# Reshaping a nanobody against a DUF922 protein from Aquimonas

The surface this nanobody covers has three parts: a loop carrying a tryptophan, a set of strands rich in charged side chains, and the end of a helix. It belongs to a DUF922 domain-containing protein from Aquimonas.

Target sequence: MRRLGARLAIVAATSGLAAPAWADGAAIVVRELALPVEARSARAALARLYEDERLRAHALTRSRLTLRLELMPEARATAASADPNPGWERCPTLSQRERTASECRPRACRLSDFEVGMEIDVLIPEWQPLRTPDADELTLWEGVQTRLRQHEQRHREHAEVAAQHLHARLAERLGRVEDVDCLHLQTQLENLRETEVQNLRLRDRVFDETSAEAMKLRRRTR

Starting nanobody (VHH): QVQLQESGGGLVQAGGSLRLSCAKSGRFFGVTAMGWFRQAPGKEREFVAAIRKLGGITNYADSVKGRFTILRDKGMNTAYLQMNSLEPEDTAVYYCAARRLRPGGTGADIFWGQGTQVTVSS

Computed backbone of the complex, before any changes:
């Protein structure tokens, strides 16, 4: 019987209230995915992991940072009562002819709600023995999986930090009337998400390079 | 300020159903989640269910999974708790809560309703 499985795990961020929908910060979803590895022995299965170009070309932890926004255009009258003349600051991009014939009052926009999500898939190799393994082989493989889970836990932590950092950046903007239209504000906020993704990818790459000695232990001696 | 008004509590026999409603009022932004908590006599207030505004993510206490369903309208002006297969152990004061992110900073404020009594008789 073969099981292709994914386990969905939700990590709560708030102390005292372990409730993901109620948690402070980003909505984080972690899913374990099985990667079957067929081999006659635990050492052969391990050797296949080290030589599998898909594993070398793909991270065992895959993350997807999502951003949902609710943006409210502000009525110029409401924004004007809060600012002396906010529209005129946008007028320098218009010619003098455009200013005399048009409303020189760019629309304002407010971030009224947001959600930062992080979907994390952790790829865990599962040895499928081609013949009955002995107890020593089962113990060896369990040790391999434990070390892989510990390594991928760091990638999970990096992804969780990235999501919480983006959440904090957006919380700073929440409710603030911005002197740009909603399309421009949406672009600014999406650029924050993209920057965070790039930084996360770099942090993960550096971590993998720094921990190469631990990976060598799976194929050689201590 | 966020104000919450609960309704739908009452007395019900074991195995019965009740539906609680919570309407939030006032103009405000940043309410990211609504939820239900309960407090039985002599016990601490405990989490029951929550739902997020964006994406509609829900979660439940283990003791109510499969029996209770949290729902909301699209704008999350109202949250509902459908309670089925009620047991005497579900007897408590049920509180609606709303979680609002603080503008311009980190952290959240939690606003509580006044509670509605649910009594499940055997």

Residues are numbered sequentially along each chain, without an antibody numbering scheme. At the start, the binder surrounds the target's W22 with side chains from its framework and all three CDR loops. CDR2 also lies against the strands, while CDR3 reaches the helix.

Each candidate alters the working design, the best so far, and is compared with it. All structures and outcomes here are computed, and none is a laboratory measurement.

## T58I+G105S

Problem: Does T58I+G105S strengthen the binder's hold on the target?

Solution: Yes, predicted binding is stronger. Position 58 in CDR2 only grazes the target's A21, before and after. In CDR3, G105 brushes the target's A171 and E172, and serine brushes just A171. These faint contacts don't explain the gain, and neither change can be credited alone. Both enter the working design.

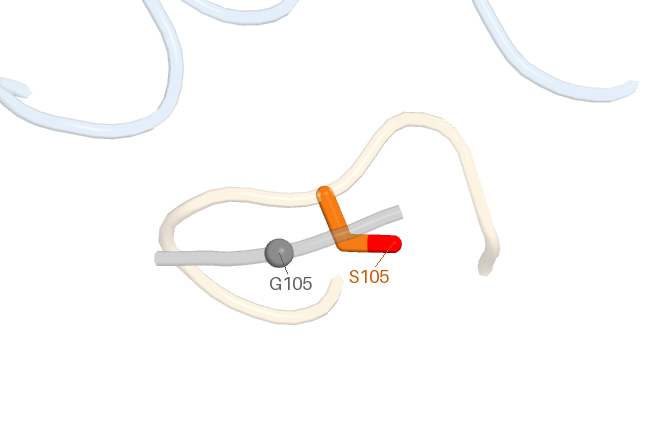
G105S, with the old binder laid onto the new pose, the old side chain gray and the new one orange; target residues, blue in these close-ups, are too distant to be drawn here. Each close-up shows one of several predicted models, with close polar atoms joined by dashes; a bond that most other predictions lack is treated as absent in the text.

## I57L

Problem: Would I57L make a stronger or a weaker candidate?

Solution: Stronger, the prediction suggests. In CDR2, I57 rests against the target's A21. Leucine keeps that contact and adds P20 and V29. It branches farther from the backbone than isoleucine, which probably helps it spread across this nonpolar patch. The working design takes on L57.

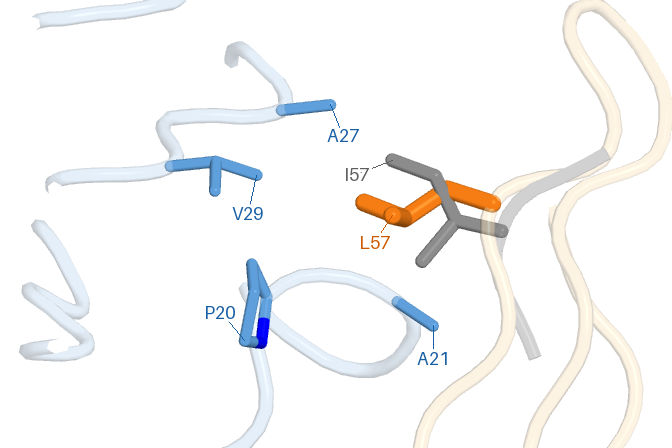
I57L beside target residues P20, A21, A27 and V29.

## A98E

Problem: Which better describes A98E, a stronger binder than the working design or a weaker one?

Solution: Neither; its predicted binding is equivalent. This CDR3 position hardly meets the target's W22 with either side chain, and the new charge finds no partner on the target. Contacts appear elsewhere, from binder F29 to target M72 and from binder V31 to target D113, without an evident payoff. A98 stays.

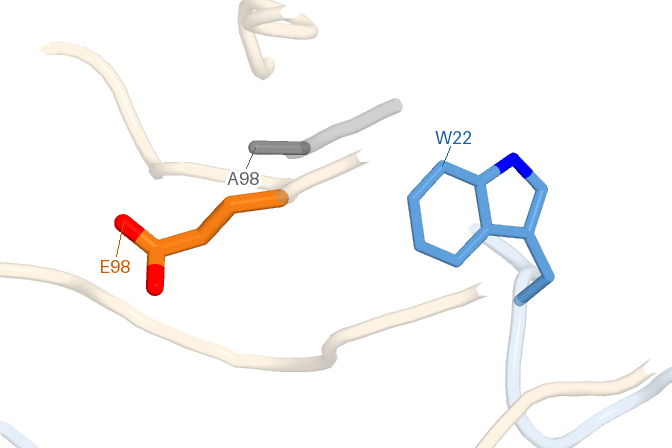
A98E beside the target's W22.

## R52K

Problem: R52K: keep or toss?

Solution: Toss; predicted binding is far worse, and the complex cannot be modelled with confidence. In CDR2, R52 hydrogen-bonds to the target's backbone at P20, A21, A23 and G25, lies against A27 and forms a salt bridge with E115. Lysine keeps the charge but lacks arginine's flat, branched tip, which can donate hydrogen bonds in several directions. That geometry is probably what the target loop needs.

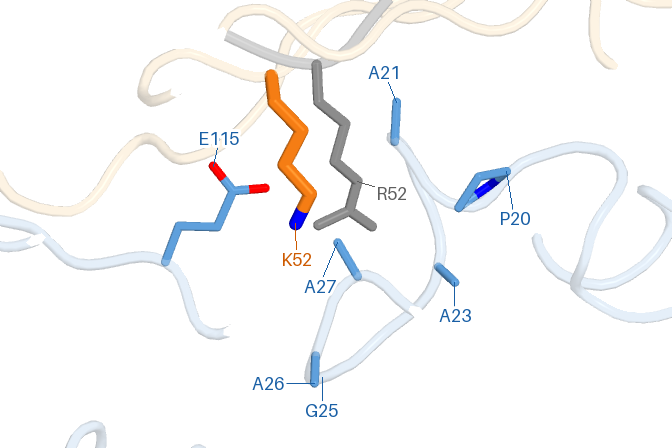
R52K with the target's P20, A21, A23, G25 and E115.

## G55S

Problem: Does G55S hurt binding?

Solution: No, it is predicted to help. G55 in CDR2 makes only glancing contact with the target's R68. Serine settles against R68 and hydrogen-bonds to E115, with its backbone also taking part. The binder's R52 gives up its salt bridge to E115 and its hydrogen bond to A21, and K53 sits less closely against D113. The small hydroxyl side chain apparently more than repays those losses, and S55 is carried forward.

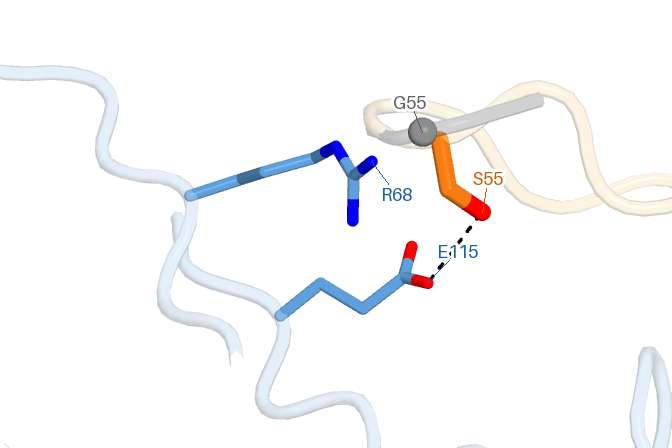
G55S with the target's R68 and E115.

## G35M

Problem: Is binding lost with G35M?

Solution: Yes, predicted binding declines. G35 in CDR1 sits at the fringe of the target's W22. With methionine, which only skims P20 and A23, the pose shifts. The binder's A33 and F37 lose W22, and A50 loses A21, despite new contacts elsewhere along the loop. Glycine likely leaves room that the tryptophan needs, so it stays.

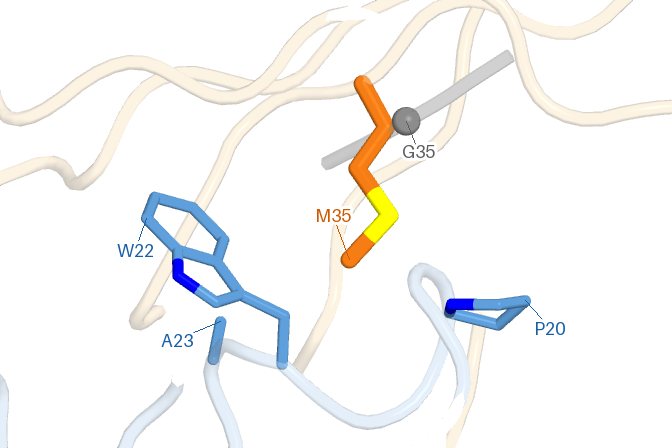
G35M near the target's P20, W22 and A23.

## F29Y

Problem: Does F29Y tighten the binder's grip?

Solution: No, modelled binding stays roughly where it was. F29 in CDR1 leans on the target's S112 and G175. Tyrosine does the same, and also reaches R110 and hydrogen-bonds to it. That bond may be worth little more than the bonds to water it replaces. The working design keeps F29.

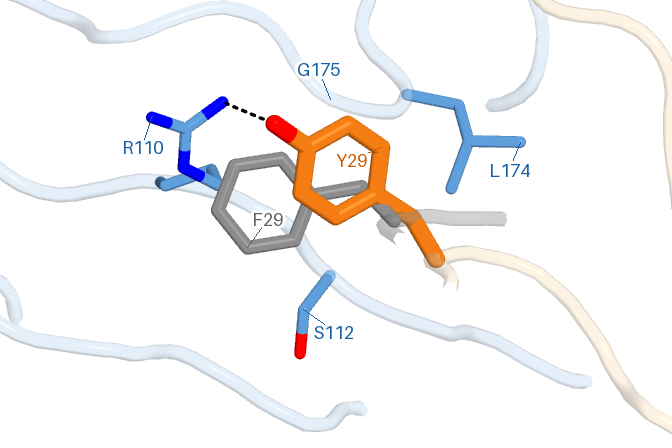
F29Y with the target's R110, S112, L174 and G175.

## L54F

Problem: Would L54F be a stronger or a weaker candidate?

Solution: Weaker, by the prediction. L54 in CDR2 nestles among the target's R68, D113, F114 and E115. Phenylalanine retains these and adds E70, but the binder's S55 loses its close fit with R68. The rigid ring may suit this spot less well than leucine, even though it touches more. L54 remains.

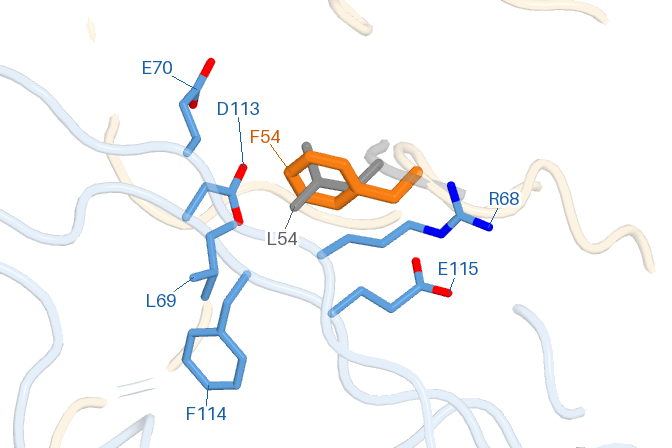
L54F among the target's R68, E70, D113, F114 and E115.

## L54I+A98P

Problem: Is L54I+A98P better described as a stronger binder or a weaker one?

Solution: A much weaker one, as modelled. Isoleucine at 54 gains the target's E70 but loses E115. Proline at 98 trades a faint touch on W22 for no stable target contact, and its binder neighbour A97 loses W22 too. Isoleucine may fit poorly, or proline may distort the base of CDR3; this pair cannot tell us which. Both are dropped.

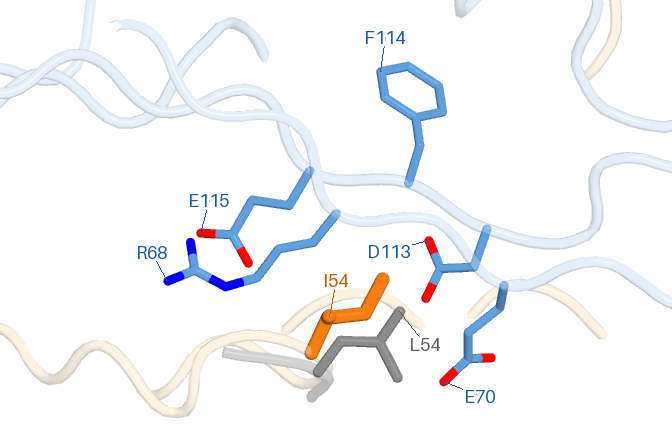
L54I with the target's R68, E70, D113, F114 and E115, the old binder laid onto the new pose.

## S55D+N59M

Problem: S55D+N59M: keep or toss?

Solution: Toss; expected binding falls sharply, and no reliable pose emerges. Aspartate would put a negative charge where S55 bonds to the target's acidic E115. Methionine removes the polar side chain of N59, a CDR2 residue that contacts the target's A19 and hydrogen-bonds to the backbone of A21. Either change could be responsible.

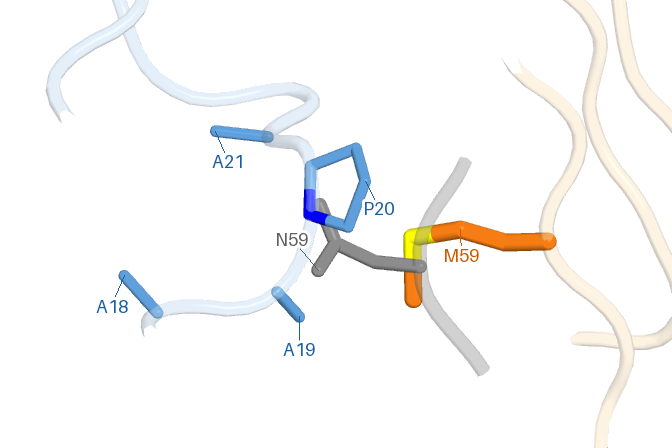
N59M beside the target's A18, A19, P20 and A21.

## N59Y

Problem: Does N59Y harm binding?

Solution: Yes, predicted binding suffers badly. Tyrosine still touches the target's A21 but loses the backbone hydrogen bond and the contact with A19. Other binder residues let go of the loop too: A50 loses A21, L57 loses P20, and R52 loses its bond to A23. The ring seems too bulky here, and the return of R52's salt bridge with E115 does not compensate. N59 stays.

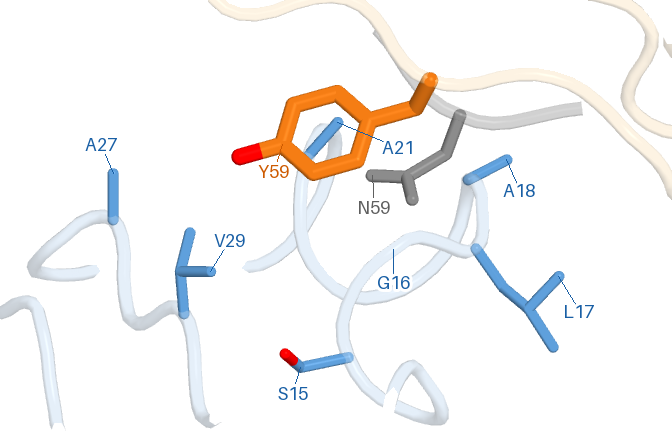
N59Y near the target's L17, A18, A21, A27 and V29.

## S55Y+I110V

Problem: Is binding lost with S55Y+I110V?

Solution: Yes, it weakens in the prediction. Tyrosine at 55 abandons the target's R68 and E115 for A27, V29, G117 and E119, and hydrogen-bonds to the backbone of M118. In CDR3, valine at 110 touches the target's W22 as isoleucine does. The binder's G30 also loses its backbone bond to S112. The rearrangement around 55 is the likelier cause, but the changes are not tested separately, and neither is kept.

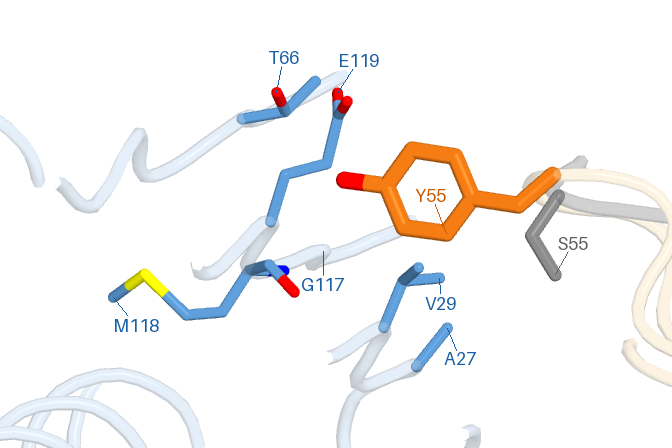
S55Y with the target's A27, V29, G117, M118 and E119, the old binder laid onto the new pose.

## G30R

Problem: Does G30R strengthen the hold on the target?

Solution: No, computed binding is about the same. G30 in CDR1 makes a backbone-to-backbone hydrogen bond with the target's S112. Arginine exchanges it for a salt bridge with E70. Meanwhile the binder's F29 leaves S112 and G175, and its P103 gains L174. Gains and losses appear to cancel, so G30 remains.

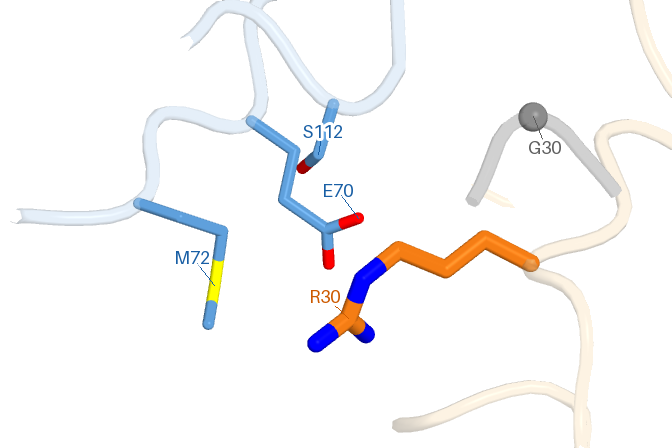
G30R with the target's E70, M72 and S112, the old binder laid onto the new pose.

## F29I+A50E

Problem: Would F29I+A50E give a stronger or a weaker candidate?

Solution: Weaker, according to the prediction. Isoleucine at 29 preserves the contacts with the target's S112 and G175. In CDR2, A50 touches the target's A21 and W22; glutamate hydrogen-bonds to W22 but loses A21, and the binder's R52 loses P20 and A21. A larger, charged residue may crowd the loop, though F29I could also contribute. Both are discarded.

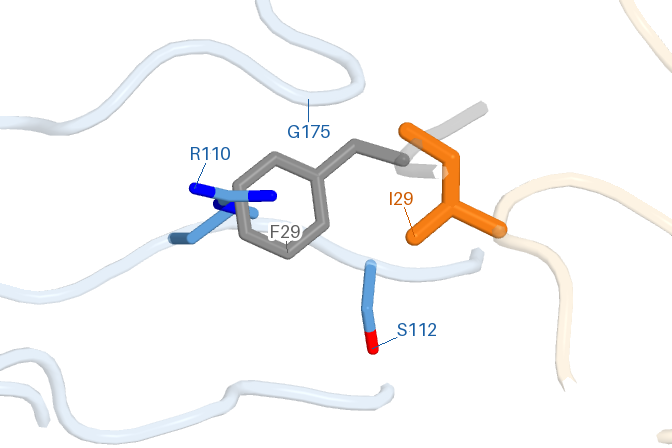
F29I beside the target's R110, S112 and G175.

## N59T

Problem: Is N59T a stronger binder than the working design, or a weaker one?

Solution: Neither; it is expected to bind equally well. Threonine keeps the contact with the target's A19 and the hydrogen bond to A21's backbone, while leaning on P20 instead of A21. Set beside tyrosine, this suggests that a compact polar residue is what matters here. The working design retains N59.

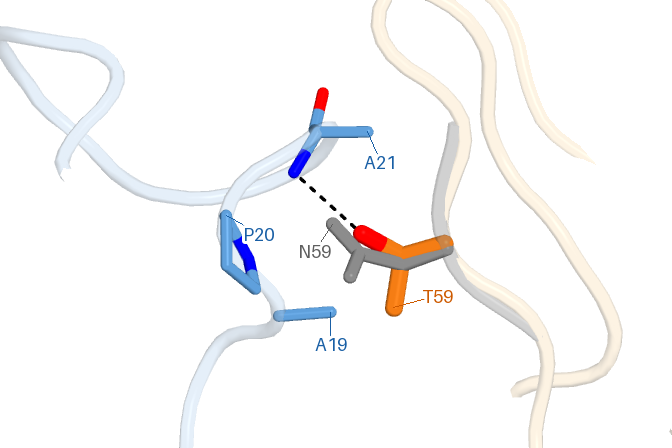
N59T beside the target's A19, P20 and A21, the old binder laid onto the new pose.

## The resulting design

The best design is G55S+I57L+T58I+G105S. Its interface is modelled with confidence, and it is predicted to bind far better than the starting nanobody.

Final sequence: QVQLQESGGGLVQAGGSLRLSCAKSGRFFGVTAMGWFRQAPGKEREFVAAIRKLSGLINYADSVKGRFTILRDKGMNTAYLQMNSLEPEDTAVYYCAARRLRPGSTGADIFWGQGTQVTVSS

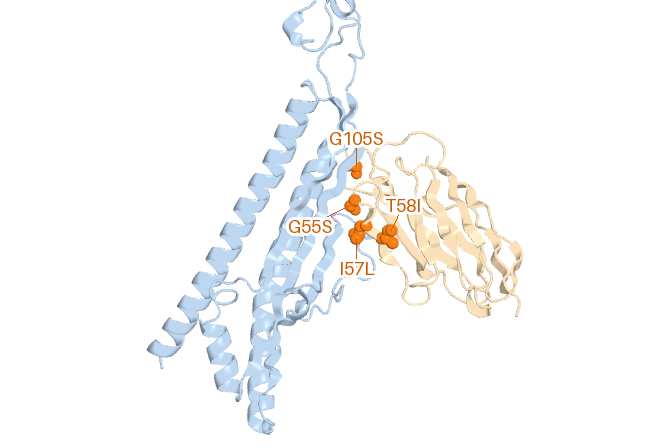
The whole final complex, with the target pale blue, the binder pale orange and the side chains that differ from the start as orange spheres.

## What this target wants

The predictions favor a close fit around the target loop from A19 to G25. The binder's A33, F37, A50, A97, R99 and I110 enclose W22, and glycine at 35 appears to leave it space. To bond with the loop's backbone, they favor arginine at 52 and asparagine or threonine at 59. Leucine at 57 covers the nonpolar patch alongside.

On the strands, they favor leucine at 54 and serine at 55, both against the target's R68 and E115. The binder's K53, which pairs with E70 and D113, and L101, which reaches F114, H167 and L174, are part of the interface but never varied. I58 and S105 help as a pair for reasons the contacts leave unclear.

The predictions argue against lysine at 52 and against bulky replacements at 35, 54 and 59, with weaker evidence against large or acidic residues at 50 and 55. Extra polar contacts from 29 or 30 bring no predicted benefit, so preserving the fit at the loop and strands looks more valuable than adding bonds at the edge.